Nanobody mutations at the surface of an acyl carrier protein

The target is an acyl carrier protein from Pectobacteriaceae, or possibly one domain of it.

Target sequence: MDMHNTNIIDIIHDVTGLKVDNIDAELSVVGVDSVGLLDVIFKIEEDMGIEFSADELSIENFFSVRKICQVVTFAKERNNN

Starting nanobody (VHH): QVQLQESGGGLVQAGGSLRLSCAASGSITRFAEEGWYRQAPGKEREFVAAINLLGITEYADSVKGRFTISRDNAKNTVYLQMNSLKPEDTAVYYCAVEDRRGGGTLYWGQGTQVTVSS

Here is the predicted structure of the unmutated complex.
């Protein structure tokens, strides 16, 4: 849990320049715009070696760092063979 | 590399409907944004509609409520359903996709003609 939070916060910072202090904060309110969020999604896939499914690619799953960590965990377990 | 193939254009009477299709093939099949643009003779190419990776849609004001963009991920195909067509919708319609991972590269189709008669 904490390991995913730290990785996701670092990715957001690397991609957008924004530092997220509260993992429950809405990323749009923090300042991550729609283009920035798409760039974060692609960076997560690249760094973690995963590909999100169409069902996982929804606004709700990328609302906050906590939600992103949850969908990353789900996607990793789905790909685990 | 990306190859885009539009289809579904043609001649239709005002008030009618058409559905445009854009099939993507090649080494890139997932895009940050996919959309439609149009260009009437003697005018600049203008935005019509787009759908992003998360399924969020955007429309030009001139087509809101009449056009609907959608995506079939299994077929790598984007659709533009055009209803209540007007003569001013007459244009060449171009499919475009954006690959943000390559620095925001836009790829364009060759276009399909839509002609709306009064």
């Amino acid at each position: 849990m904490d390991m995913h939070n730290t990785n996701i916060i670092d990715i957001i910072h690397d991609v957008t320049g924004l530092k997220v202090d509260n993992i429950d904060a809405e990323l749009s309110v923090v300042g991550v715009d729609s283009v920035g969020l798409l760039d974060v999604i692609f960076k997560i896939e690249e760094d973690m070696g995963i590909e999100f499914s169409a069902d996982e690619l929804s606004i709700e799953n990328f609302f906050s760092v906590r939600k992103i960590c949850q969908v990353v965990t789900f996607a990793k377990e789905r790909n685990n063979n | 590399q990306v190859q885009l193939q539009e289809s579904g254009g043609g001649l239709v009477q005002a008030g009618g409907s058409l559905r445009l299709s854009c099939a993507a093939s090649g080494s890139i099949t997932r895009f940050a944004e996919e959309g439609w643009y149009r260009q009437a003779p003697g005018k600049e190419r203008e935005f019509v509609a787009a759908i992003n990776l998360l399924g969020i849609t955007e429309y030009a004001d001139s087509v809101k409520g009449r056009f609907t963009i959608s995506r079939d991920n299994a077929k790598n195909t984007v659709y533009l359903q055009m209803n209540s067509l007007k003569p001013e919708d007459t244009a060449v319609y171009y499919c475009a996709v954006e690959d943000r991972r390559g620095g925001g590269t836009l790829y364009w189709g060759q276009g399909t003609q839509v002609t709306v008669s009064s």

The site is largely helical, with adjoining loop residues. It offers hydrophobic side chains, including Leu38, Ile41, Phe42, Leu57, Ile59 and Phe62, alongside the acidic Asp39, Glu45, Glu46 and Glu51. Numbering is sequential along each chain, rather than by an antibody scheme.

All structures and binding effects here are computed, and confirming them would take experiments. Each variant is made from and compared with the working design, the best so far. Mutations are always in the nanobody.

Variant 1. A32R/R100K is predicted to strengthen binding. In CDR1, Ala32 touches only the target's Phe42. Arginine keeps that contact, lies against Leu38, hydrogen-bonds to the Val35 backbone and forms a salt bridge with Asp39. In CDR3, Arg100 had been the partner of that aspartate, and Lys100 rests on the target's Phe42 instead. Arginine's long stem and charged tip plausibly suit this mixed surface, although the two mutations share the credit. This becomes the working design.

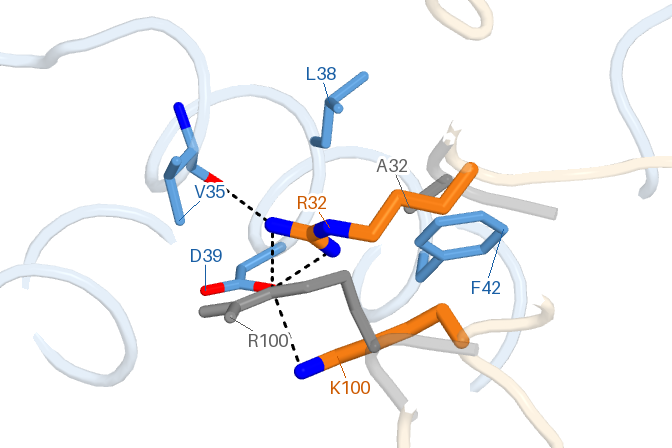
A32R/R100K near the target's Val35, Leu38, Asp39 and Phe42, with old side chains gray, new ones orange and target residues blue. Dashes in these pictures mark polar contacts in a single prediction; some don't hold up in repeat predictions, and the text doesn't count them.

Variant 2. With R32I/L53I, predicted binding is sharply reduced. Ile32 retains only the target's Phe42. In CDR2, Leu53 spans the target's Leu38, Phe42 and Leu57, whereas Ile53 reaches just Leu57, and the binder's Asn52 also leaves Leu38. Isoleucine is as hydrophobic as leucine but branches nearer the backbone, so shape may matter alongside the lost salt bridge.

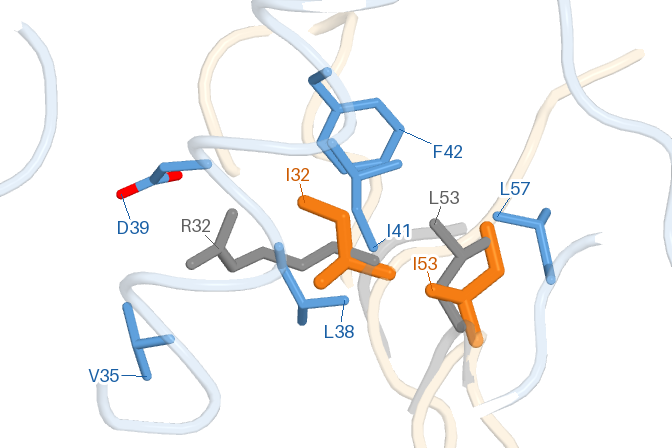
R32I/L53I beside the target's Leu38, Asp39, Phe42 and Leu57.

Variant 3. R32P/N52D ranks far lower, and no reliable bound structure emerges. Proline cannot supply Arg32's polar bonds and constrains the backbone. Aspartate puts a negative charge where CDR2's Asn52 meets the target's Leu38. Either could be responsible.

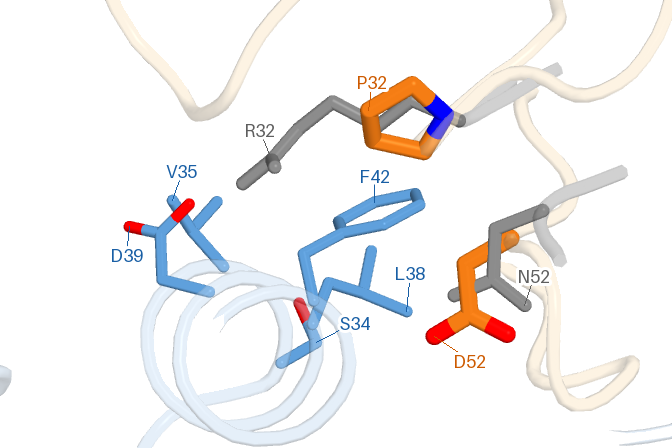
R32P/N52D with the target's Val35, Leu38, Asp39 and Phe42.

Variant 4. R32T/L53M is predicted to impair binding. Thr32 keeps only the target's Phe42, while Met53 preserves the leucine's contacts and adds the target's Ile41. The binder's Asn52 loses its contact, and Arg101 replaces Lys100 against the target's Phe42. The drop is smaller than in variant 2, suggesting that flexible methionine fits position 53 better than isoleucine.

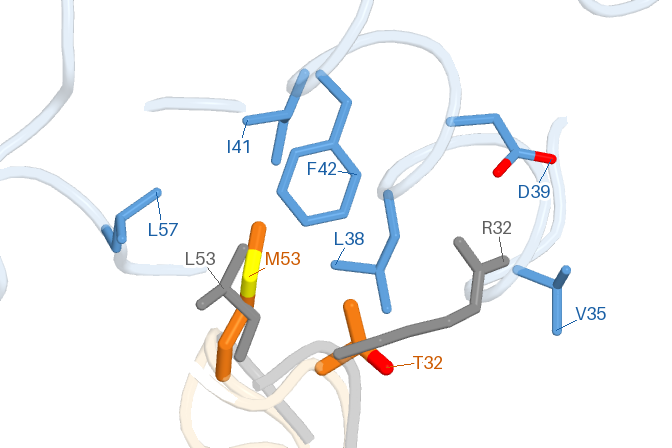
R32T/L53M near the target's Leu38, Asp39, Ile41, Phe42 and Leu57.

Variant 5. L53F/L54R is predicted to weaken binding greatly, leaving the complex without a dependable model. In the working design, CDR2's Leu54 nestles among the target's Leu37, Leu38, Ile41, Leu57, Ser58 and Phe62. Burying a charge in this mostly nonpolar pocket is probably costly, and the rigid ring at position 53 may add crowding.

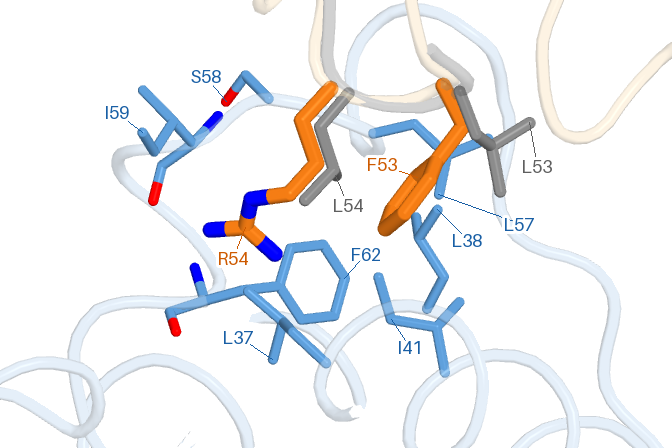
L53F/L54R laid onto the earlier design's pose, near the target's Leu38, Ile41, Leu57 and Phe62.

Variant 6. L54E/I56L also ranks much lower, with its placement on the target uncertain. Glutamate brings the opposite charge to Leu54's pocket, where it would have to shed water with little compensation. That seems a likelier cause than the conservative change to CDR2's Ile56, which only grazes the target's Ile59.

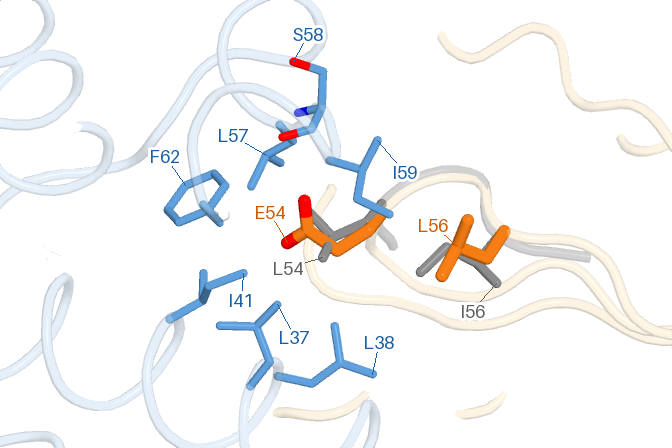
L54E/I56L superimposed on the earlier pose, with the target's Leu37, Ile41, Ile59 and Phe62.

Variant 7. For R30L/I56L, predicted binding is reduced. CDR1's Arg30 forms salt bridges with the target's Glu45 and Glu51, while leucine merely brushes Phe52, Ala54 and Leu57. The binder's Leu56 sits more firmly against the target's Ile59, and Lys100 picks up Glu45, but these gains apparently fall short of replacing the arginine.

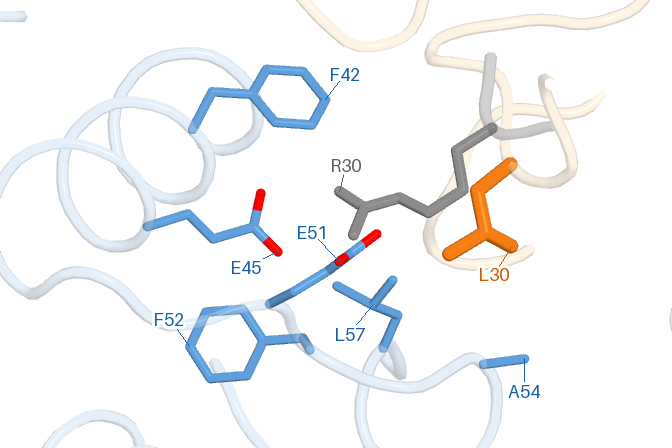
R30L near the target's Glu45, Glu51, Phe52, Ala54 and Leu57.

Variant 8. R32A/L53A is predicted to impair binding severely. Ala32 is back to touching only the target's Phe42, and Ala53 scarcely reaches Leu38 and Leu57. The neighboring binder residue, Leu54, also loses the target's Phe62. Shortening both side chains probably leaves the hydrophobic surface poorly covered, besides removing a salt bridge.

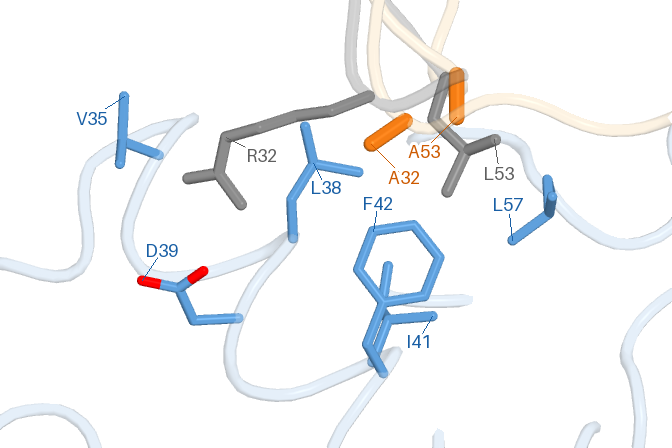
R32A/L53A with the target's Leu38, Asp39, Phe42 and Leu57.

Variant 9. With L54I/I56L, predicted binding is essentially unchanged. Ile54 keeps the target's Leu38, Leu57 and Ser58 and trades Leu37, Ile41 and Phe62 for Ile59, which the binder's Leu56 also contacts. The pocket seems to tolerate another aliphatic shape. Since I56L is present here too, glutamate looks more clearly to be the problem in variant 6. The working design stays as it is.

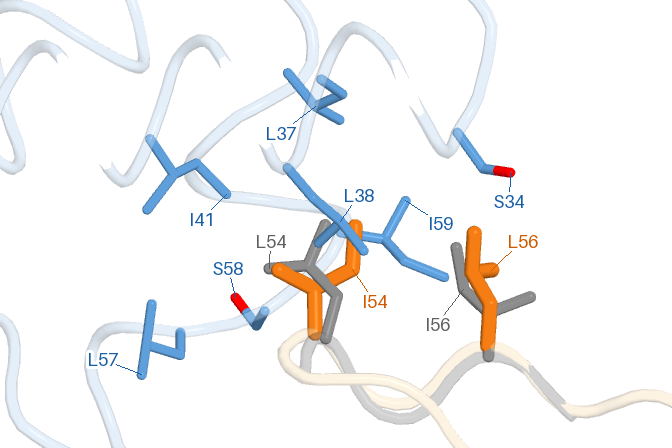
L54I/I56L among the target's Leu37, Leu38, Ile41, Leu57 and Ile59.

Variant 10. R30G/D99E ranks lower. Glycine gives up Arg30's salt bridges to the target's Glu45 and Glu51, and CDR3 position 99 makes no lasting contact with either side chain. The binder's Lys100 again pairs with Glu45. As in variant 7, removing a positive charge near these glutamates is the likely cost.

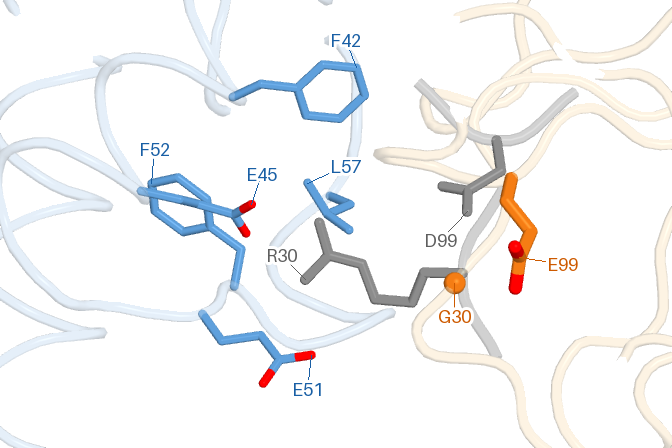
R30G/D99E with the target's Phe42, Glu45 and Glu51.

Variant 11. R30N/L54G is predicted to weaken binding substantially, and the model settles on no trustworthy arrangement. Neutral asparagine cannot reproduce Arg30's salt bridges, and glycine would leave Leu54's pocket empty. Other replacements of Arg30 cost less, which points toward the missing leucine.

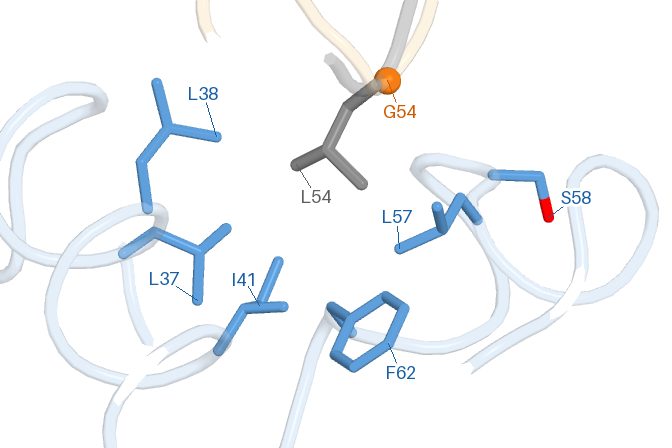
L54G placed on the earlier pose, near the target's Leu37, Leu38, Ile41, Leu57 and Phe62.

Variant 12. R30L/R32Y ranks far lower, again without a credible docked structure. Both CDR1 arginines are gone, and with them the partners they provide for the target's Asp39, Glu45 and Glu51. The combined loss of charge is a plausible cause, though tyrosine's bulk could contribute.

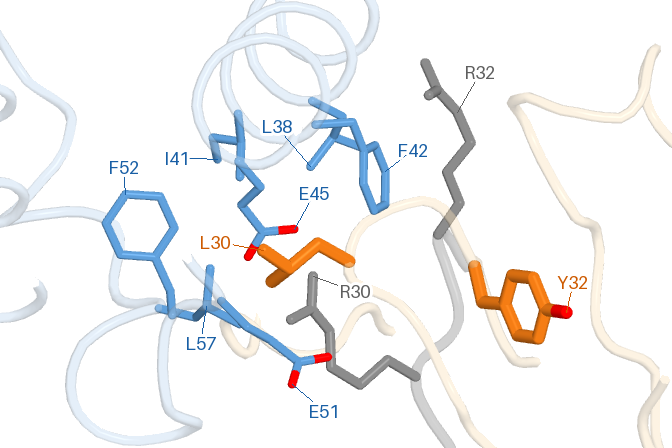
R30L/R32Y overlaid on the earlier pose, with the target's Leu38, Phe42, Glu45 and Glu51.

Variant 13. R32E/L54I is predicted to impair binding. Glu32 touches the target's Phe42 but cannot pair with Asp39, and the binder's Lys100 leaves Phe42. Ile54 remains against the target's Leu37, Leu57, Ser58 and Ile59. Because L54I is tolerated in variant 9, the charge reversal is the likelier cause. Even so, the drop is smaller than in variants 2, 3 and 8, suggesting that their mutations at positions 52 and 53 add real penalties.

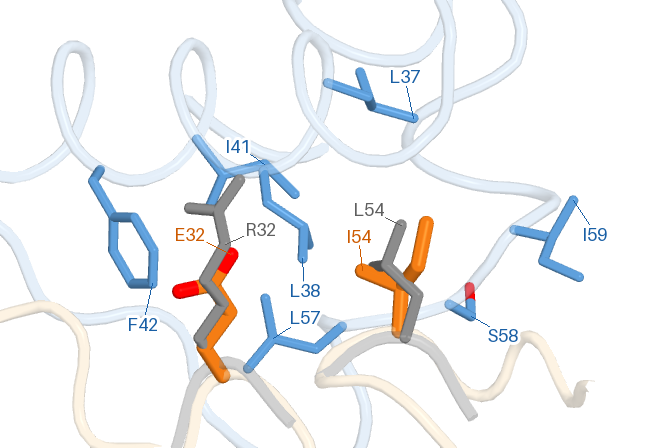
R32E/L54I beside the target's Leu37, Phe42, Leu57 and Ile59.

Variant 14. D99E/G102P is predicted to improve binding. Position 99 still has no steady contact, but in place of CDR3's unengaged Gly102, proline lies against the target's Asp39 and Phe42. The binder's Lys100 takes over the salt bridges to Glu45 and Glu51 from Arg30, and Arg101 gains the target's Phe42 as Arg32 leaves it. Proline may both add surface and stiffen the loop, though it is not tested alone. Both mutations enter the working design.

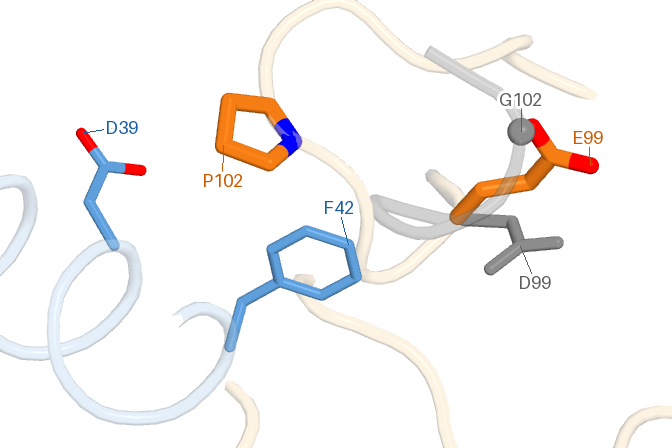
D99E/G102P near the target's Asp39 and Phe42, with the old binder laid onto the new pose.

Variant 15. With R32A/N52D, predicted binding is greatly reduced. Ala32 exchanges the target's Leu38 and Asp39 for Phe42. Asp52 still touches Leu38, but brings negative charge toward an acidic target. Elsewhere on the binder, Lys100 loses both salt bridges, Arg30 regains one to Glu45, and framework Asn73 leaves the target's Ala54. A poorer charge match is a reasonable reading.

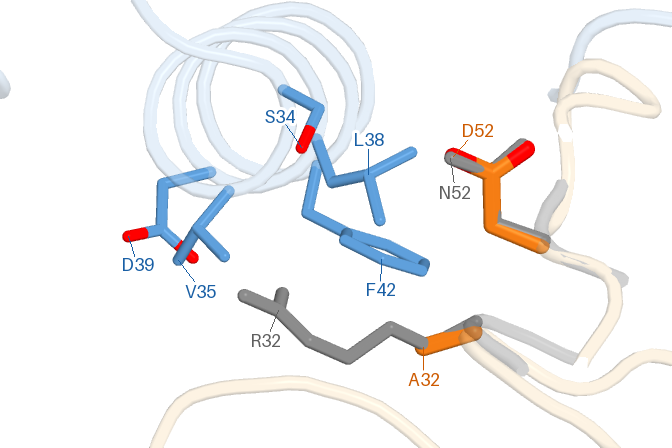
R32A/N52D near the target's Val35, Leu38, Asp39 and Phe42.

Variant 16. I28L/L106I ranks higher. Neither position, in CDR1 and CDR3 respectively, contacts the target steadily before or after. The binder's Thr29 now meets the target's Ala54 and Leu57, and Lys100 lies closer along Glu45 while losing Glu51. The binder's Leu54 releases the target's Leu38. The loops may settle differently, but the contacts do not clearly explain the gain. This becomes the working design.

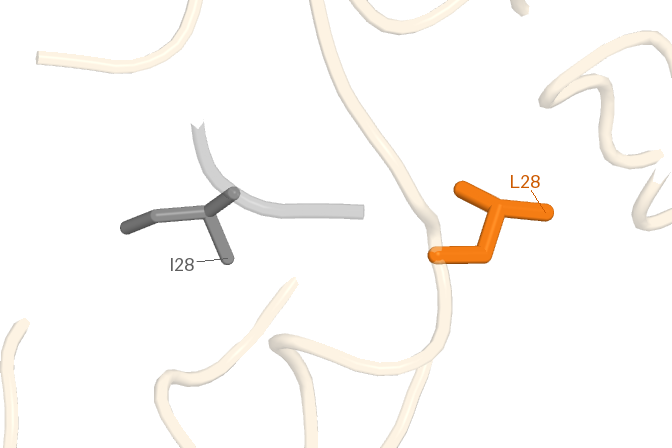
I28L with the old binder laid onto the new pose and no target residue close enough to draw.

Variant 17. K100R/P102N is predicted to weaken binding markedly. Arg100 keeps lysine's contact with the target's Phe42 and its salt bridge to Glu45, whereas Asn102 loses proline's hold on Asp39 and Phe42. The binder's Arg101 also loses a salt bridge to the target's Glu46. Extra hydrophobic contacts from binder residues 32, 53 and 54 do not compensate. The pattern suggests that proline helps organize CDR3.

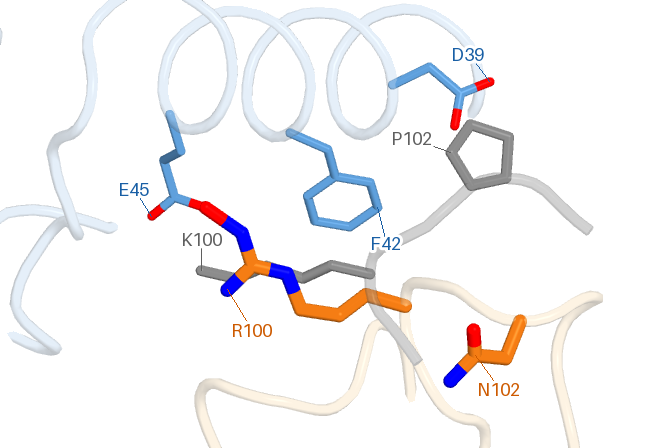
K100R/P102N with the target's Asp39, Phe42 and Glu45.

Variant 18. R32Q/L54P ranks much lower and yields no convincing complex. Glutamine lacks the charge that Arg32 offers the target's Asp39. Proline is too compact to reach as far as Leu54 into the pocket and may distort CDR2.

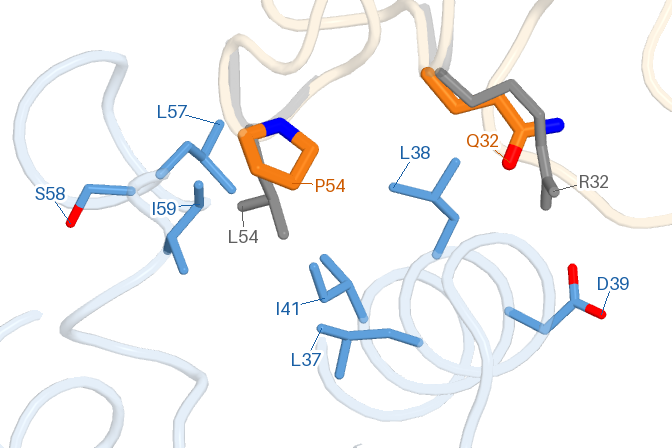
R32Q/L54P set on the earlier pose, near the target's Leu37, Asp39, Ile41 and Leu57.

The best design overall is variant 16, carrying I28L/A32R/D99E/R100K/G102P/L106I. It ranks far above the starting nanobody in predicted binding, and its interface is modelled with confidence.

Final sequence: QVQLQESGGGLVQAGGSLRLSCAASGSLTRFREEGWYRQAPGKEREFVAAINLLGITEYADSVKGRFTISRDNAKNTVYLQMNSLKPEDTAVYYCAVEEKRPGGTIYWGQGTQVTVSS

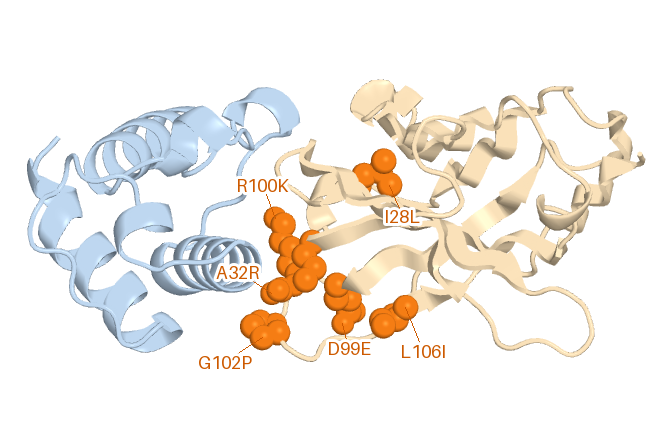
The final complex, with the target pale blue, the binder pale orange and side chains that differ from the start as orange spheres.

Against this target, the predictions favor an aliphatic CDR2 supported by positive charges. Binder position 53 suits leucine, against the target's Leu38 and Leu57, with methionine apparently the least costly alternative. Position 54 suits leucine or isoleucine, in the pocket around the target's Leu37, Ile41, Leu57 and Phe62, and position 56 takes either against Ile59. The binder's Thr29 and Asn73 add contacts at the target's Ala54.

For the acidic residues, the favored partners are Arg32 for the target's Asp39, Lys100 for Glu45 and Arg101 for Glu46, with the binder's Pro102 resting on Asp39 and Phe42. Arg30 appears useful until CDR3 takes over its salt bridges, and its removal is untested after that.

The predictions disfavor charge, glycine or proline at binder position 54, and alanine, isoleucine or phenylalanine at 53. They also argue against aspartate at 52 and against giving up Arg32 or Pro102. Since every variant pairs two mutations, these preferences for single positions remain inferences.